The target, a bacterial acyltransferase: MGLQIGNNVSISEGVAIFTLEHDPNSADFESRGAAVLIQDYAFIGARATILPGVTIGQGAVVAAGAVVTHDVAPYTIVAGVPARVIGQRTHDLRYQLDYRKFLG

The starting design, a 75-residue minibinder: SRKFIKKMLADLQEKLAHPIEVLMSAISEKEEEEKNKKDDDDEEEEKDFDKIIRVALAAIFDNIIQQAEIIKLLQ

Predicted complex (target, then binder):
Amino acid sequence: MGLQIGNNVSISEGVAIFTLEHDPNSADFESRGAAVLIQDYAFIGARATILPGVTIGQGAVVAAGAVVTHDVAPYTIVAGVPARVIGQRTHDLRYQLDYRKFLG
Amino acid sequence: SRKFIKKMLADLQEKLAHPIEVLMSAISEKEEEEKNKKDDDDEEEEKDFDKIIRVALAAIFDNIIQQAEIIKLLQ
């Protein structure tokens, strides 16, 4: 079926992931499913909705309540309806303060 | 058993809340965007709202069809 979830993915309560288009009447639409891929280390916030065909990139964060209509780039933070980029996630949150001083 | 079938139906009914909430939120946000639109051509955002609405409606119809099938088992 059309859902693949990578390693170390966190999916919060109430998340809805849509992986196939509904086939209401047609023999022509049988093979038009749209897979969802959620890559390693992604975090999906509570009650978020992921539409068919979306790839959630490695380490991406989907904020609570967001409705994701397009691919999410790795290590980005998206929010809203429709979801939009609101920031970036550092690759190692334990170095966040040091990052400002050295990698800036 | 009828108890198990009734639980399946209740679970489906509970699952219906999320796509309805998504549908209502998308419609409301789309209406707000249309009222607050100035000169900007937000074609991409309008296509996103339409996609959300279409997907949410499909999920609602699928849920209702499944409920109807389960209700037949109680008869």

The site lay mostly on target loops, with two binder helices resting against it. Helix 1 met the area around target A16, R47 and T49. Helix 2 covered a largely nonpolar stretch formed by target F18, L51, P52, V67 and P82, and made polar contacts with target T69, H70 and R84. All structures and binding outcomes here were computed, and nothing was measured.

## Mutant 1: positions 39 and 62

The mutations were D to T at position 39 and D to S at position 62, both in helix 2. Binder D39 had no stable contact, and D62 only grazed target H22. Predicted binding was essentially unchanged, so the starting design remained the current lead. Neither new residue engaged the target, suggesting that these aspartates contributed little.

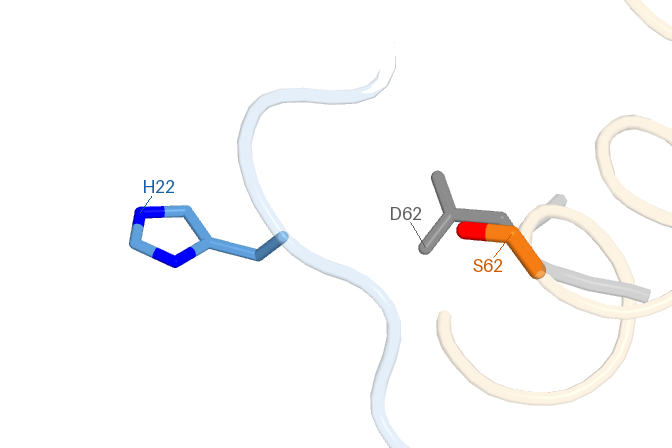
D to S at position 62 beside target H22, with the old side chain in gray, the new one in orange and the target in blue. Here and below, any dashes link polar atoms that lie close in one sampled model; only those that persist from model to model count as bonds in the text.

## Mutant 2: position 56

A to M at position 56 replaced a helix 2 alanine that made no lasting contact. The calculation favored it, and it became the current lead. M56 packed against target F18, so its longer, flexible side chain probably covered an aromatic surface that alanine could not reach.

Other contacts shifted too. Binder V22 moved from target T49 to V67, and binder K51 gained a hydrogen bond to the backbone of target P52. Target R47 lost its packing with binder H18 and its salt bridge with binder E21.

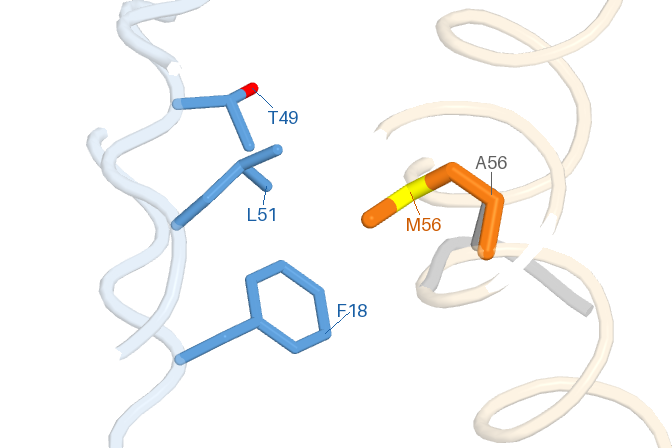
A to M at position 56, with target F18, T49 and L51.

## Mutant 3: positions 44 and 56

E to Q at position 44 came with M to I at position 56. Binder E44 had no regular partner on the target, while M56 lay against target F18. This was a far poorer predicted binder, with no reliable bound arrangement. Isoleucine branches close to the backbone and may have fitted badly where alanine and methionine were accommodated, although neither mutation was tested alone.

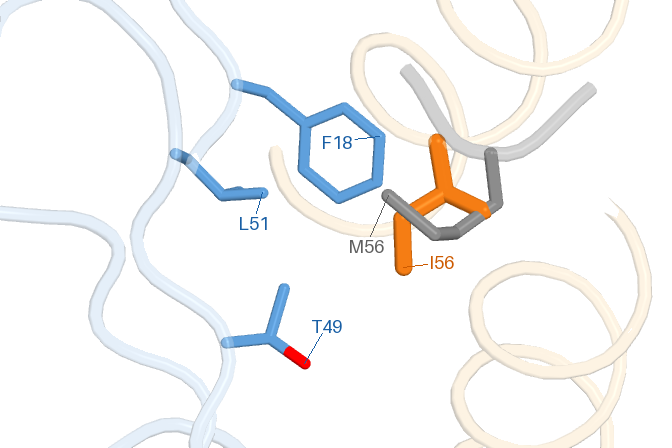
M to I at position 56, with target F18, T49 and L51.

## Mutant 4: position 62

D to P at position 62 replaced an aspartate that, in the current lead, hydrogen-bonded to target H22. The mutation was predicted to destabilize the complex and was dropped. Proline made no persistent contact. Since serine had been tolerated here in the starting design, proline's tendency to distort a helix seemed a likelier cause than the missing bond alone.

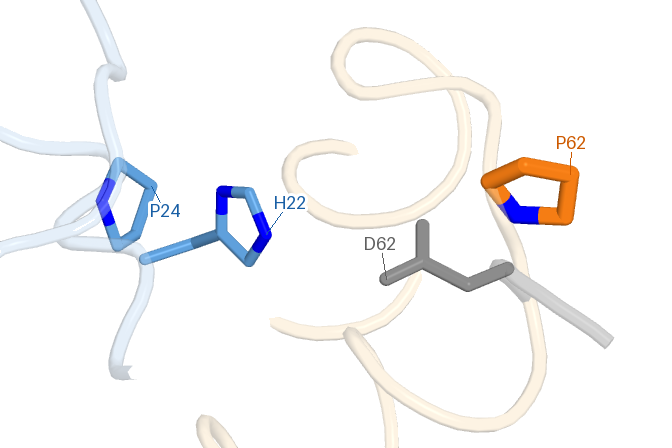
D to P at position 62, near target H22 and P24.

## Mutant 5: positions 52 and 58

Helix 2 received I to F at position 52 and A to F at position 58. Binder I52 sat among target V67, T69 and P82, whereas A58 just brushed target P24. The pair was strongly disfavored, and the binder could not be placed with confidence. An aromatic ring may have been too bulky for the space around I52, but either mutation could have been responsible.

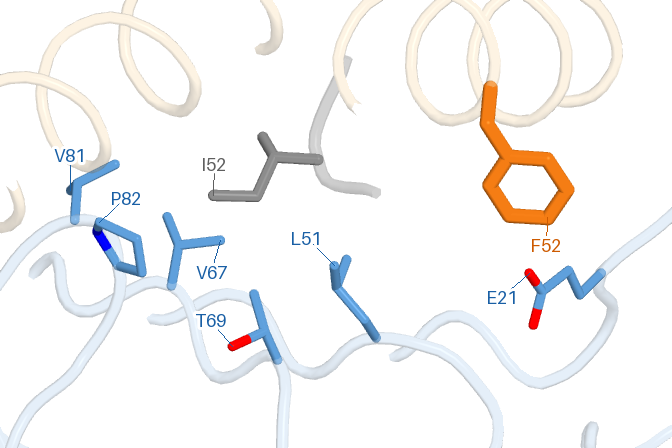
I to F at position 52, overlaid on the current lead's pose, with target residues including V67, T69 and P82.

## Mutant 6: position 45

E to M at position 45 changed a helix 2 residue that only skimmed target P82 and R84. It was predicted to stabilize the complex and was carried forward. M45 packed against both residues, though binder K51 lost its bond to the backbone of target P52. Methionine plausibly suited the proline ring and the hydrocarbon portion of the arginine better than glutamate had.

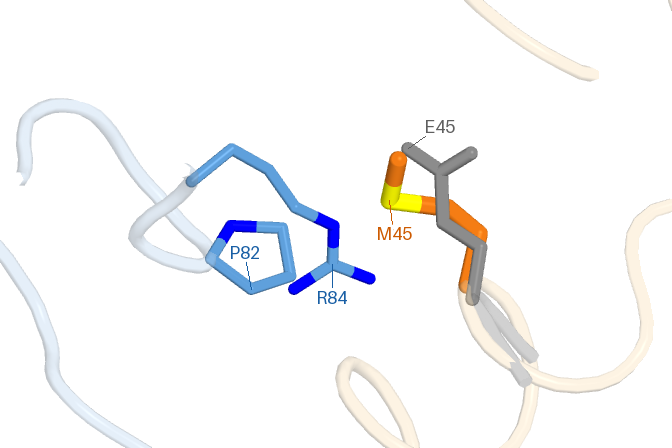
E to M at position 45, with target P82 and R84.

## Mutant 7: positions 48, 52 and 55

This mutant combined D to T at position 48, I to H at position 52 and V to I at position 55. Binder D48 hydrogen-bonded to target T69 and H70 and formed a salt bridge with target R84. Binder I52 contacted target V67, T69 and P82, and binder V55 touched target F18, L51 and P52.

Predicted binding fell sharply, and no convincing complex emerged. Removing a charge, putting a polar ring in a nonpolar patch and adding bulk could each have contributed.

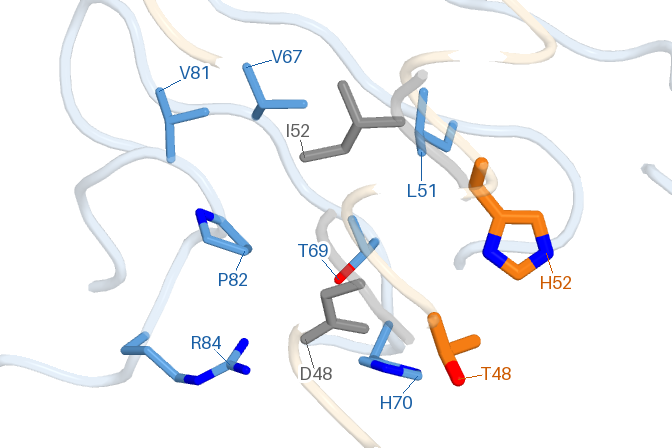
I to H at position 52 and D to T at position 48, overlaid on the current lead's pose, near target V67, T69, H70, P82 and R84.

## Mutant 8: position 26

A to R at position 26 altered a helix 1 alanine in marginal contact with target V81. The calculation heavily disfavored it and gave no dependable binding geometry. There was probably too little room beside the target loop for a long, charged side chain.

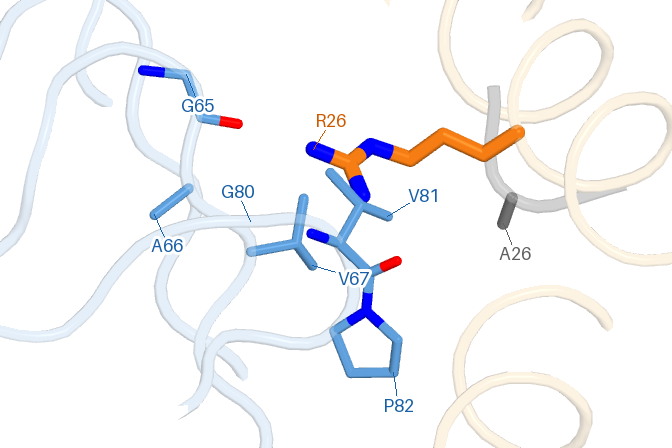
A to R at position 26, overlaid on the current lead's pose, near target V67, G80, V81 and P82.

## Mutant 9: positions 19 and 50

P to F at position 19 in helix 1 was paired with D to S at position 50 in helix 2. Neither original residue consistently touched the target. The result was a better predicted binder and became the current lead.

Binder F19 packed against target F18, while S50 stayed unengaged. Binder H18 shifted its packing from target A16 to R47, and binder K51 lost a hydrogen bond to the backbone of target T69. Aromatic packing and removal of a helical proline were both plausible benefits, though a contribution from S50 could not be excluded.

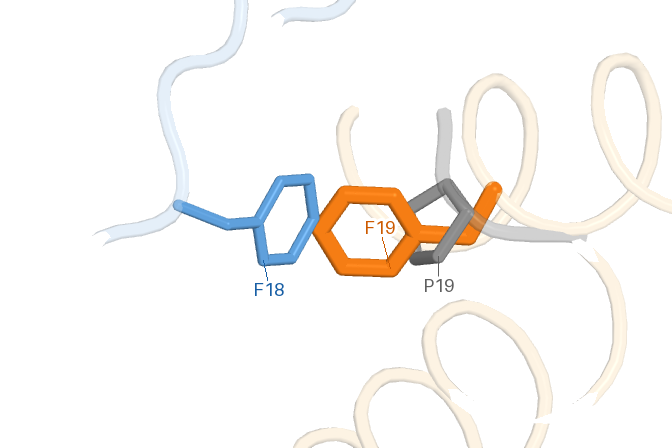
P to F at position 19, with target F18.

## Mutant 10: positions 48 and 59

Here the mutations were D to E at position 48 and A to V at position 59. Binder D48 bonded to target T69, H70 and R84, and binder A59 rested on target F18. Together they were predicted to destabilize the complex severely, leaving the binder's placement uncertain. Glutamate kept the charge but may have overshot its partners, or valine may have crowded the target's ring.

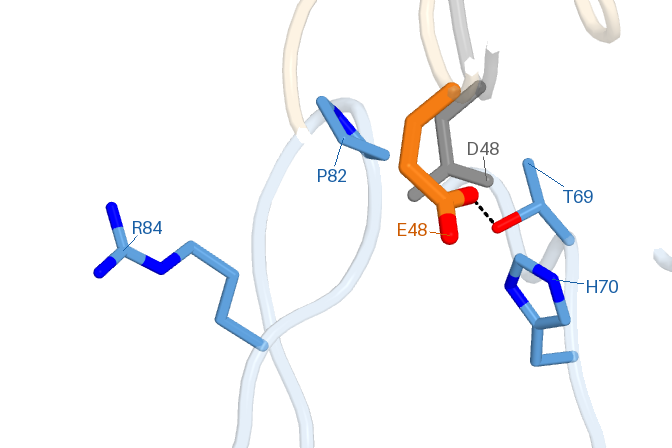
D to E at position 48, with target T69, H70, P82 and R84.

## Mutant 11: positions 15, 18 and 51

This mutant carried K to F at position 15, H to Q at position 18 and K to R at position 51. Binder K15 had no stable contact, and H18 hydrogen-bonded to target R47 and T49. Binder K51 lay against target L51 and, in this model, bonded to the backbone of target P52. The combination was strongly disfavored and yielded no trustworthy complex. This result alone could not identify the mutation responsible.

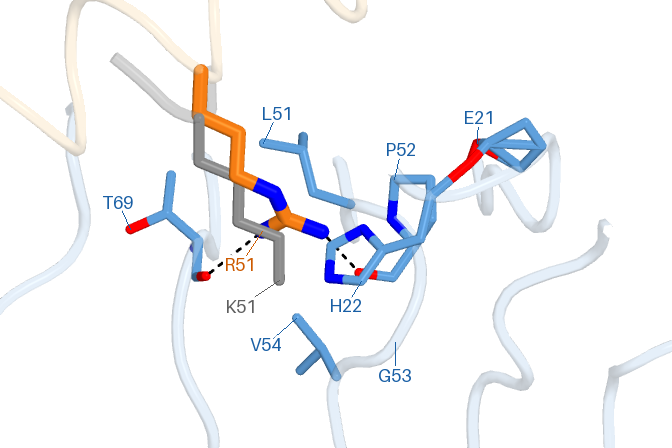
K to R at position 51, with target residues including E21, L51, P52 and T69.

## Mutant 12: position 48

D to K at position 48 reversed the charge of the residue bonded to target T69, H70 and R84. It made a much poorer predicted binder. K48 still touched target T69, H70 and P82, but the hydrogen bonds and salt bridge disappeared, and binder M45 lost its packing against target R84. Packing apparently could not replace aspartate's polar bonds, particularly with a positive charge now near the arginine.

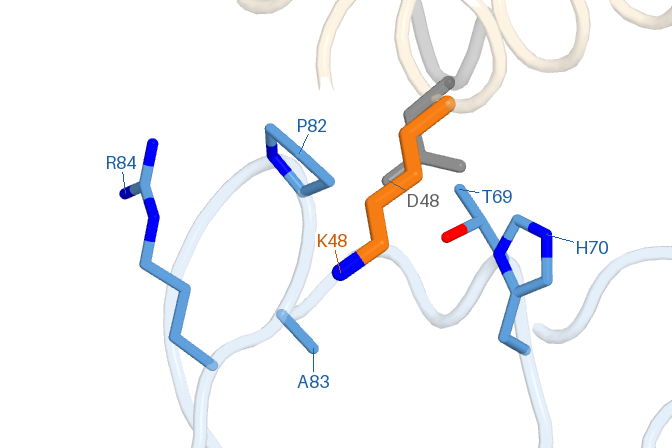
D to K at position 48, with target T69, H70, P82, A83 and R84.

## Mutant 13: position 15

K to F at position 15 was tried alone, at a helix 1 site with no lasting target contact. The calculation disfavored it, though less severely than mutant 11. F15 found no steady partner either, so the contacts did not explain the loss.

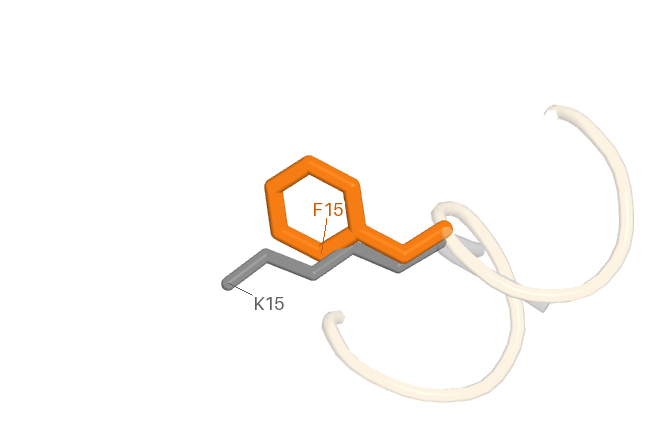
K to F at position 15, with no target residue near enough to draw.

## Mutant 14: positions 18 and 51

H to Q at position 18 and K to R at position 51 were made with K15 intact. The histidine had contacted target R47 and T49, and the lysine target L51 and P52. A large destabilization was predicted, with no well-defined binding mode. At least one of these side chains apparently needed its particular shape, since both replacements preserved polarity.

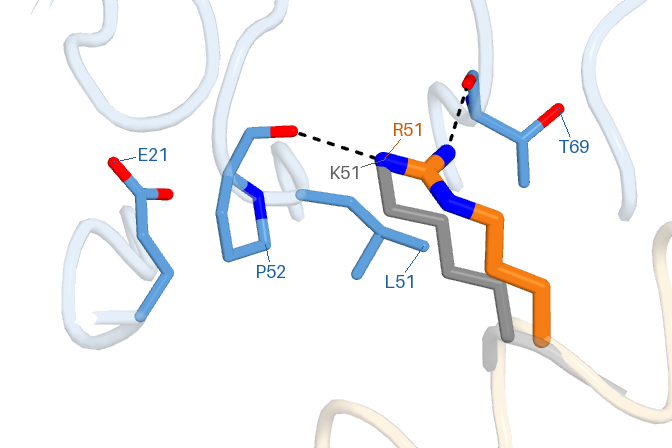
K to R at position 51, with target E21, L51, P52 and T69.

## Mutant 15: positions 25, 29 and 47

The mutations were S to T at position 25, E to N at position 29 and K to R at position 47. In helix 1, S25 grazed target V81 and E29 packed against it, while K47 in helix 2 had no regular contact. The calculation favored the set, making it the current lead.

Binder T25 now packed against target V81, and binder N29 hydrogen-bonded to that valine's backbone. Binder R47 remained unengaged. Threonine's extra methyl group and asparagine's hydrogen-donating amide probably suited this loop, but their effects were not separated.

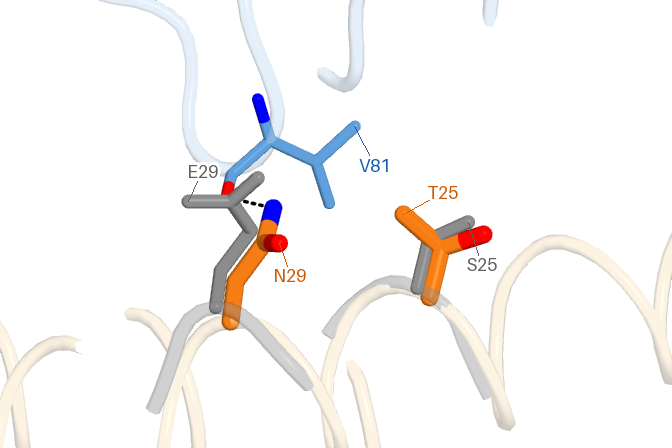
E to N at position 29 and S to T at position 25, with target V81.

## Mutant 16: positions 18, 40 and 51

D to P at position 40 joined H to Q at position 18 and K to R at position 51. Binder D40 had no persistent contact, while H18 met target R47 and T49, and K51 met target L51 and P52. This was a far poorer predicted binder that could not be positioned reliably. The result echoed mutant 14, so the proline was not needed to explain it.

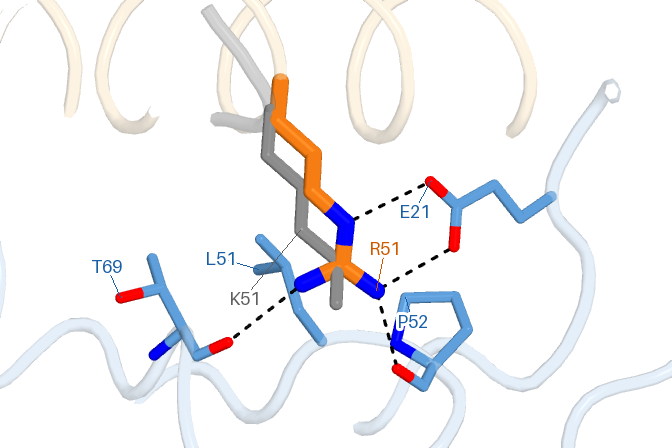
K to R at position 51, beside target E21, L51, P52 and T69.

## Mutant 17: position 73

L to A at position 73 shortened a residue near the end of helix 2 that had no steady hold on the target. The calculation was essentially indifferent, and the current lead kept its leucine. Alanine made no stable contact either, consistent with a position outside the interface.

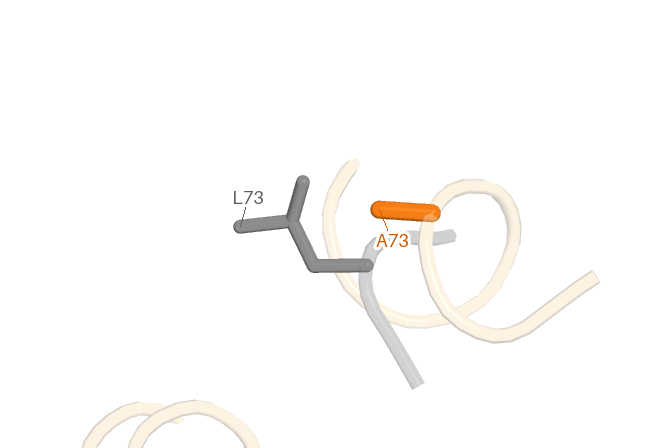
L to A at position 73, with no target residue close enough to show.

## Mutant 18: position 18

H to Q at position 18 was made alone, replacing the ring that packed against target R47 and hydrogen-bonded to target T49. It was predicted to destabilize the complex greatly, and no credible bound structure resulted. Glutamine can form hydrogen bonds, but probably could not reproduce the geometry of the flat, rigid ring. This mutation could have accounted for the losses in mutants 11, 14 and 16, leaving the effect of arginine at binder position 51 unknown.

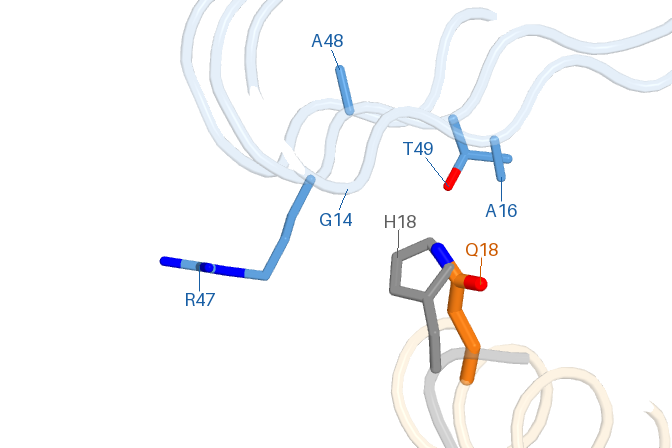
H to Q at position 18, with target G14, A16, R47, A48 and T49.

## The resulting design and its lessons

The best design overall was mutant 15: SRKFIKKMLADLQEKLAHFIEVLMTAISNKEEEEKNKKDDDDEEMERDFSKIIRVMLAAIFDNIIQQAEIIKLLQ

It was a far better predicted binder than the starting design, with a confidently modelled interface. Its new residues were F19, T25, N29, M45, R47, S50 and M56.

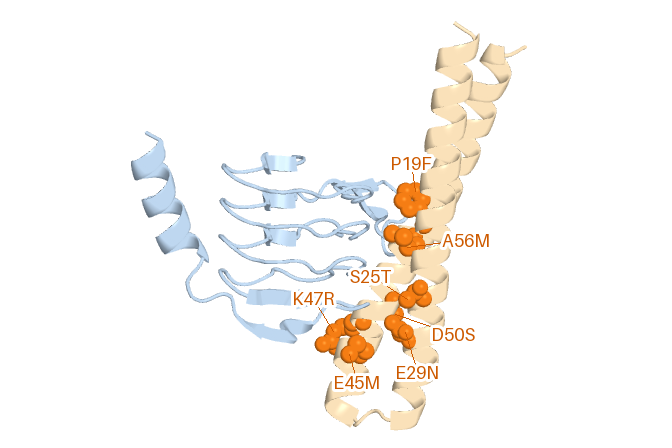
The final complex, with the target in pale blue, the binder in pale orange and side chains that differ from the start as orange spheres.

The predictions favored specific polar anchors with nonpolar packing between them. The best-supported anchors were binder H18, against target R47 and T49, and binder D48, a short acid bonded to target T69, H70 and R84. Target F18 was covered by binder F19, V55, M56 and A59, while binder V22, M45, F49 and I52 covered the patch around target V67 and P82. Binder T25 and N29 supplied packing and a backbone hydrogen bond at target V81, and binder K51 did likewise at target L51 and P52.

The calculations argued against glutamine at binder position 18, lysine at 48, arginine at 26, proline at 62 and phenylalanine at 15. Other replacements at positions 48, 52, 55, 58 and 59, and isoleucine at 56, were disfavored in combinations, so those warnings were less certain. Overall, the predictions favored keeping the central contacts intact and adding nonpolar or small neutral side chains at their edges, where there was room.